# Shaping a minibinder against a nuclear transport factor 2 family protein

The starting design is an 82-residue minibinder that sets its strands and loops against a nuclear transport factor 2 family protein from Actinomycetes. All structures and binding effects here are inferred by computation, not measured.

Target: MTAPVSYEAEAACRRLVVAFAQHLDHREFDRVAALFTGDGVWDRHGERLEGPEQILALLEQRPSTQLERHVMTTIHVTQLSPDECAATSYAMIFRAETAPGRPAVVQGPVAVGDFHDRFRLTDSGWKLFFRTSEPVFVIRPT

Starting design: SEDEKVAEEIREIVKKVVKEVSEKHKRKIKAKIVVNKFGDNFDIIIWVSLGTSKEEQEEIREEIKKELKKAGINNFTILLLN

The predicted pose of the binder on its target:
Amino acid sequence: MTAPVSYEAEAACRRLVVAFAQHLDHREFDRVAALFTGDGVWDRHGERLEGPEQILALLEQRPSTQLERHVMTTIHVTQLSPDECAATSYAMIFRAETAPGRPAVVQGPVAVGDFHDRFRLTDSGWKLFFRTSEPVFVIRPT
Amino acid sequence: SEDEKVAEEIREIVKKVVKEVSEKHKRKIKAKIVVNKFGDNFDIIIWVSLGTSKEEQEEIREEIKKELKKAGINNFTILLLN
Repeated sequence: MTAPVSYEAEAACRRLVVAFAQHLDHREFDRVAALFTGDGVWDRHGERLEGPEQILALLEQRPSTQLERHVMTTIHVTQLSPDECAATSYAMIFRAETAPGRPAVVQGPVAVGDFHDRFRLTDSGWKLFFRTSEPVFVIRPT
Repeated sequence: SEDEKVAEEIREIVKKVVKEVSEKHKRKIKAKIVVNKFGDNFDIIIWVSLGTSKEEQEEIREEIKKELKKAGINNFTILLLN
């Protein structure tokens, strides 16, 4: 039986979910990596990235011509203990592989999925301890 | 079932192609593969490593098409994402 989530813990965890997407989409990869604990893990489609250094190294490989937006919504936070929370969020992912300018013309999102996050309270505040995702929809090209 | 046998063959072909392209470019490319049948068509959904370039993705897509056709599998759609 979990305790009710505190307003402060919920707000902190929601901020991390939003910050991840914001920093990722603006290619602020050092800031994405900094959201994790030192032992944090990102399991991206079965590829496990252990710690901020591995996370940053992978993110820096992302093509600079790729324009992406992770529209995060439906962020549901639960508190598992005084120092651990979990969240499930929906992400609608829009992508243009090569965008000559803005706005980029797209047909819709490429995918919609669930992000599953775990957070730990540290001396520096709440941080992301674990992230994985599960695709729910993949949108067919028209 | 026959559909599951075909789906497994598809997954093996995809794994083989990804491995070959990964070795060719001396880059670690991993893939998560889901094969679903809808009606008479196999949807082949592939997530490759984030750093896989557009050129590498297109190479993987085209080689998969080629190998599937060689295996007599012609009823498919490839949905590939990095």

The binder's Trp47 rests on target His45, Pro135 and Val138, while its Asp43 pairs with target Arg140. Binder Leu50 lies against target Arg44, Leu58, Leu59 and Arg62, and the binder's terminal Asn82 hydrogen-bonds to target Arg44, Gln66 and Arg95. Each trial mutates the current lead, initially this design.

## Trial 1

Q: What does L50P do in the loop after strand 2?

A: It is expected to hurt. Proline keeps contact with target Arg44 and Leu58 but loses Leu59 and Arg62, probably for lack of reach. Binder Ser49 and Asn82 each lose a hydrogen bond.

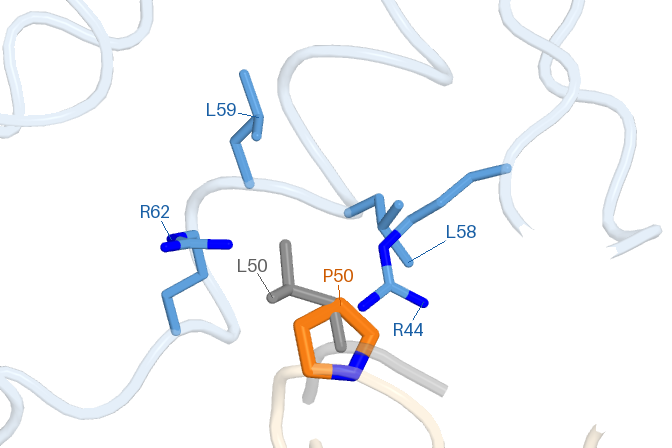
L50P beside target Arg44, Leu58, Leu59 and Arg62, with the old side chain gray, the new one orange and target residues blue. The close-ups each come from a single predicted structure, whose polar contacts are dashed; the text follows the consensus of the predictions, so the two can differ.

## Trial 2

Q: How does another loop proline, K30P, fare?

A: It is predicted to stabilize the complex and joins the current lead. Lysine had no lasting contact, whereas proline rests on target Glu47 and may stiffen the loop. Binder Leu50 gains a backbone hydrogen bond to that glutamate, though it leaves target Leu59.

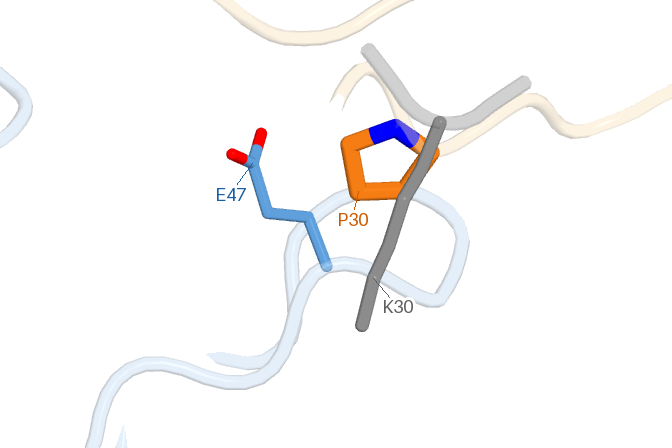
K30P beside target Glu47.

## Trial 3

Q: Does F38M, in strand 1, matter?

A: No real change is predicted, so phenylalanine stays. It had no consistent target contact, and methionine only grazes target Arg140.

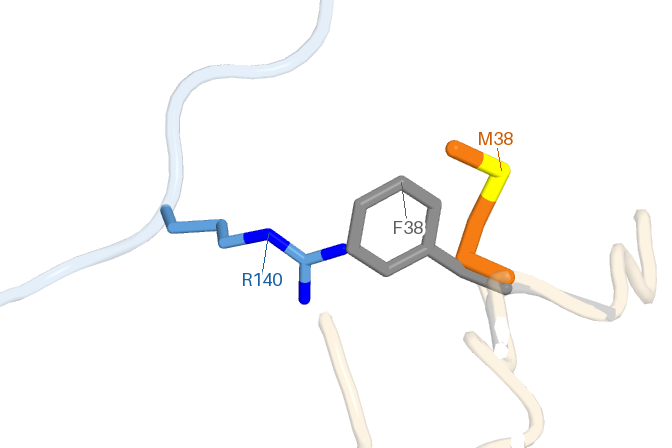
F38M beside target Arg140.

## Trial 4

Q: What follows from I33V/N41I/I46V/W47L, across strands 1 and 2?

A: The set is expected to hurt badly. The smaller Leu47 keeps target His45 and Pro135 but loses Val138, and binder Leu50 and Asn82 each lose a backbone hydrogen bond. The other three positions make no stable target contact before or after, so any effect of theirs may come through the fold. No single mutation can be blamed.

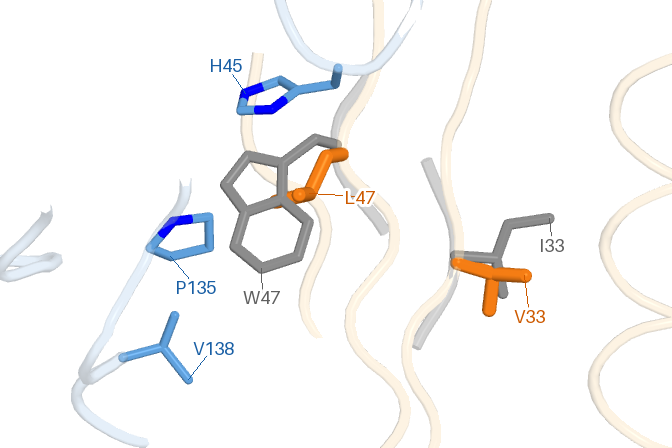
W47L and I33V, with target His45, Pro135 and Val138.

## Trial 5

Q: What does the loop mutation G51A bring?

A: It is expected to help, and the current lead takes it on. Glycine only brushed the target, while alanine's methyl group settles against target Leu58 and Gln61. This may steady the loop, since binder Leu50 regains target Leu59 and adds a backbone hydrogen bond to Arg62.

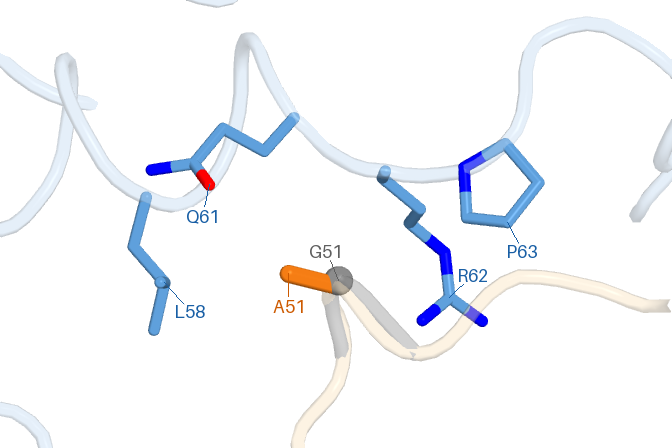
G51A beside target Leu58, Gln61, Arg62 and Pro63.

## Trial 6

Q: How does N82Y play out at the C-terminus?

A: It is predicted to destabilize the complex. Tyrosine leans on target Gln66 and Arg95, but loses asparagine's side-chain hydrogen bonds to both and its backbone bond to Arg44. Binder Leu50 also loses both backbone bonds. The compact amide seems better suited to these polar partners.

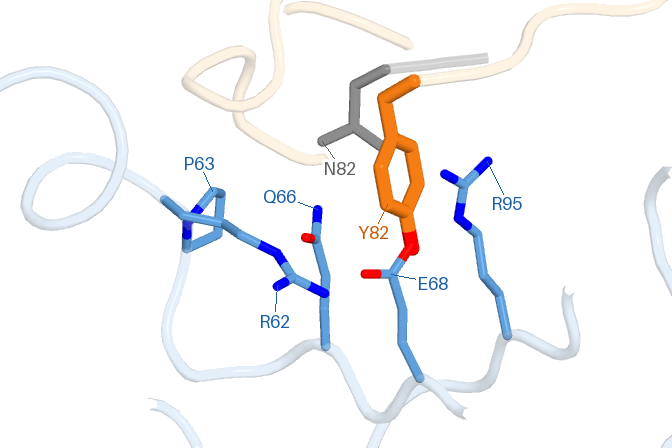
N82Y with target Arg62, Gln66 and Arg95.

## Trial 7

Q: What about R27Q, which removes a loop charge?

A: Predicted binding is essentially unchanged, and arginine remains. It only skimmed target Gln61, so little is lost when glutamine makes no regular contact.

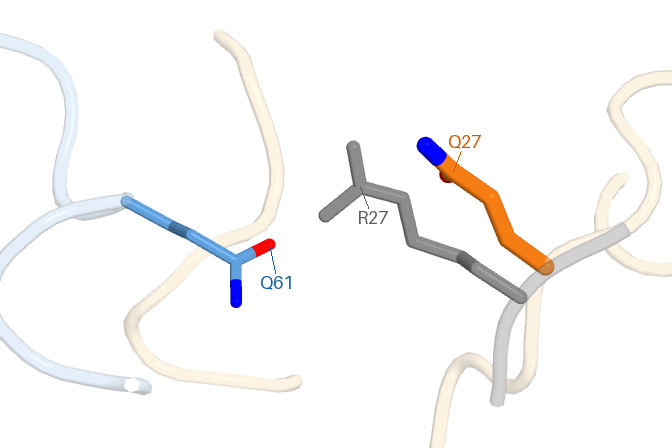
R27Q near target Gln61.

## Trial 8

Q: What happens with F38A/D43Y/W47Y/S49K?

A: The combination is predicted to destabilize the complex severely. It replaces Ser49, which hydrogen-bonds to target Glu47, along with Asp43, Trp47 and the peripheral Phe38. No reliable binding arrangement emerges, so there are no new contacts to interpret.

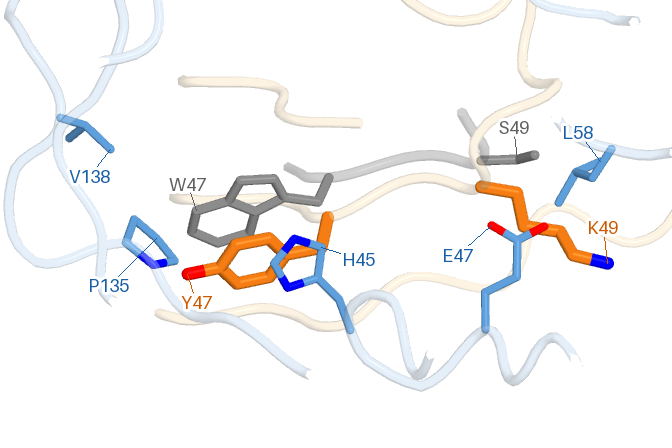
W47Y and S49K, with target His45, Glu47, Pro135 and Val138.

## Trial 9

Q: What is the effect of L50H?

A: It is expected to hurt. Histidine keeps most of leucine's neighbours, including target Trp42, but trades the packing and backbone bond with target Arg62 for a side-chain hydrogen bond. Binder Ala51 loses target Leu58. A polar ring may fit poorly among these largely nonpolar surfaces.

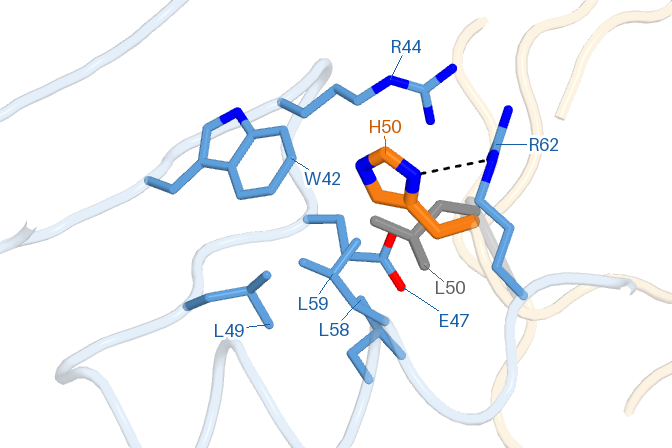
L50H among target Trp42, Arg44, Leu58, Leu59 and Arg62.

## Trial 10

Q: And next door, A51T?

A: The prediction is a less stable complex. Threonine still meets target Leu58 and Gln61, but binder Leu50 loses target Trp42 and its backbone bond to Arg62. The extra bulk probably nudges the loop out of place.

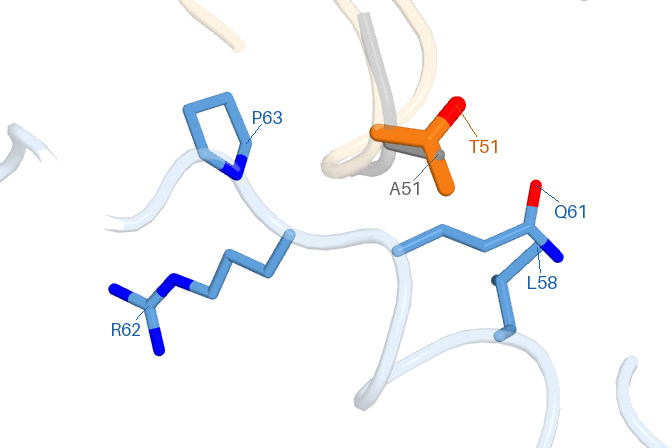
A51T beside target Leu58, Gln61 and Arg62.

## Trial 11

Q: What does L79R do in strand 3?

A: It is expected neither to help nor to hurt, and is not kept. Arginine gives up target Val138, retains Pro141 and hydrogen-bonds to the backbone of Ile139. Binder Ile45 now covers target Val138, which may compensate.

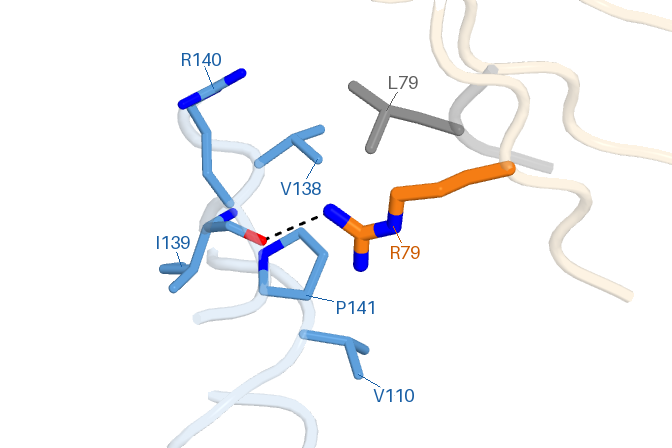
L79R beside target Val138, Ile139 and Pro141.

## Trial 12

Q: How does D43Y/I45M/A51D/N82T turn out?

A: Together they are predicted to destabilize the complex greatly. Tyr43 replaces the salt bridge to target Arg140 with packing and a hydrogen bond, and Met45 leans more fully on target Val138. Asp51 puts a charge beside target Leu58, Thr82 keeps only one hydrogen bond, to target Arg95, and binder Leu50 sheds several contacts. Positions 51 and 82 are plausible causes, but neither is isolated.

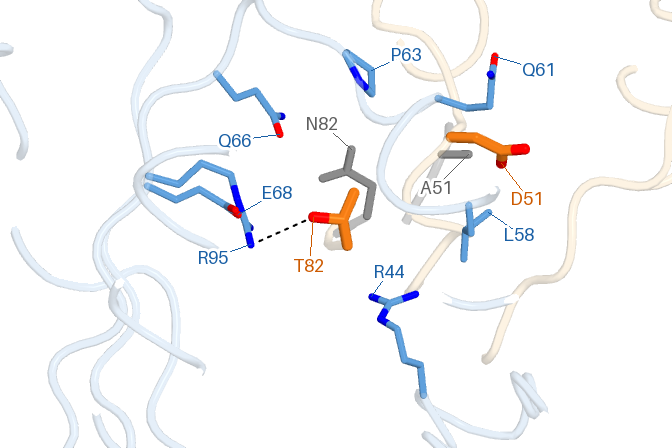
N82T and A51D, with target Arg44, Leu58, Gln61, Gln66 and Arg95.

## Trial 13

Q: What comes of A51L?

A: It is expected to hurt a great deal. Leucine touches target Leu58 and Gln61, as alanine did, but binder Leu50 loses target Trp42, Leu59 and the backbone bond to Arg62. A new salt bridge from binder Lys32 to target Glu134 does not make up the loss. As with threonine, crowding is the likely explanation.

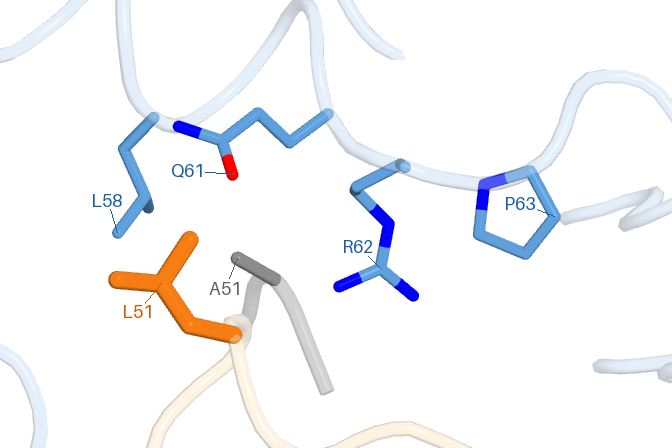
A51L beside target Leu58, Gln61 and Arg62.

## Trial 14

Q: What does D43L change in strand 2?

A: Predicted stability stays about level, and aspartate is retained. Leucine lies against target Arg140 instead of pairing with its charge, and binder Ile45 closes on target Val138. The salt bridge appears replaceable.

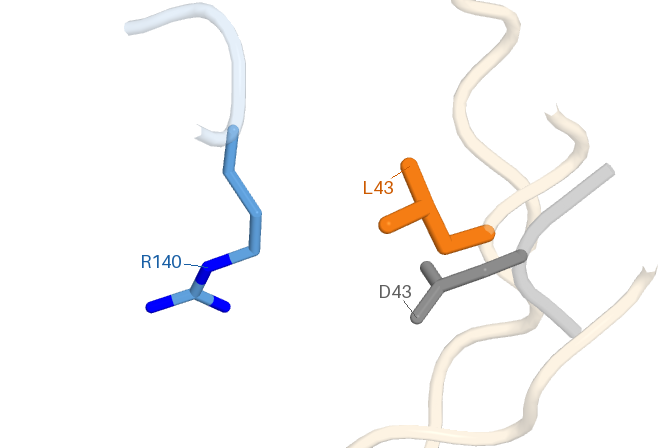
D43L beside target Arg140.

## Trial 15

Q: Where does K37Q/W47L/K54P/L79I take the design?

A: It is predicted to stabilize the complex, and all four mutations enter the current lead. Pro54, in helix 2, exchanges lysine's hydrogen bond to target Thr98 for packing on Pro63. Ile79 keeps target Val138 and moves from Pro141 to Arg140. Leu47 loses target Val138, but binder Ile45 takes it up, and binder Thr77 picks up target Pro141. Position 37 has no lasting contact either way.

The credit cannot be divided. W47L also appeared in trial 4, so it is evidently tolerated in some company.

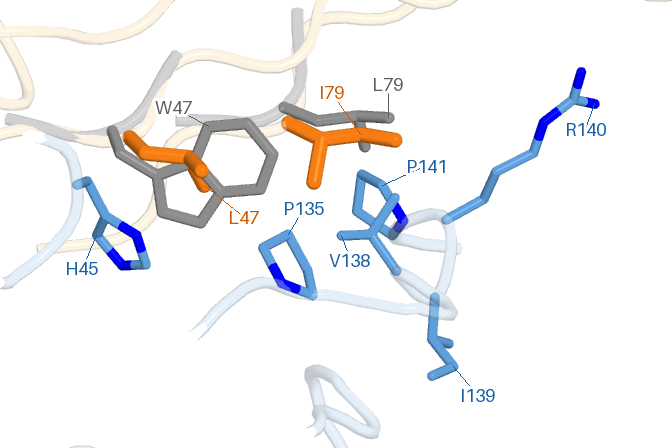
L79I and W47L, with target His45, Pro135, Val138, Arg140 and Pro141.

## Trial 16

Q: How does L50Y compare?

A: It is expected to hurt, so leucine stays. Tyrosine reaches target Leu24 and hydrogen-bonds to Glu68, but loses Leu58 and the backbone bond to Arg62. Binder Val48 loses its backbone bond to target Arg44, and binder Ala51 leaves target Leu58. The larger ring probably gains reach by unseating the loop.

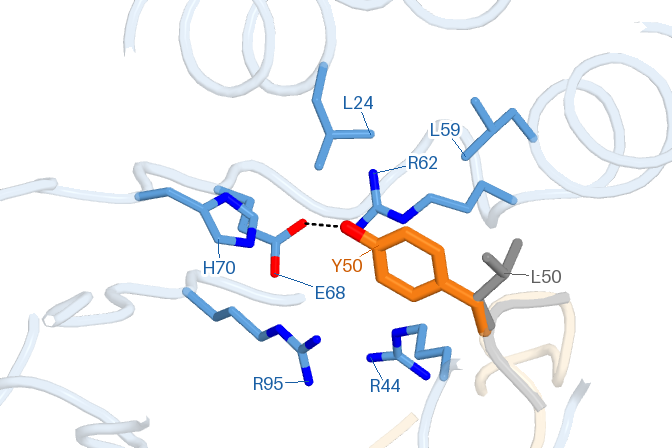
L50Y among target Leu24, Arg44, Leu59, Arg62 and Glu68.

## What this target wants

The best design carries K30P/K37Q/W47L/G51A/K54P/L79I. It is predicted to form a far more stable complex than the start, with a confidently modelled interface.

Final design: SEDEKVAEEIREIVKKVVKEVSEKHKRKIPAKIVVNQFGDNFDIIILVSLATSPEEQEEIREEIKKELKKAGINNFTIILLN

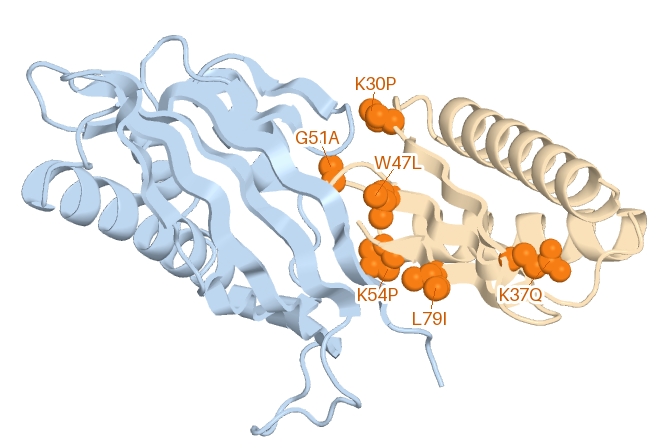
The final complex, with the target pale blue, the binder pale orange and side chains that differ from the start as orange spheres.

The predictions favor a closely seated binder loop. That means leucine at 50, against target Trp42, Arg44, Leu58, Leu59 and Arg62, and alanine at 51, against target Leu58 and Gln61, with hydrogen bonds from binder residues 48 to 50 intact. They also favor proline at 30 beside target Glu47, and asparagine at 82 bonded to target Arg44, Gln66 and Arg95.

Nonpolar side chains at binder positions 45, 47, 54, 79 and 81 cover target His45, Pro63, Val110, Pro135 and Val138, though their individual worth is unresolved. Positions 27, 38, 43 and 79 each tolerate the one substitution tested alone.

The predictions argue against proline, histidine or tyrosine at 50, side chains larger than alanine at 51, and tyrosine at 82. New contacts seem a poor trade when they disturb the loop around Leu50.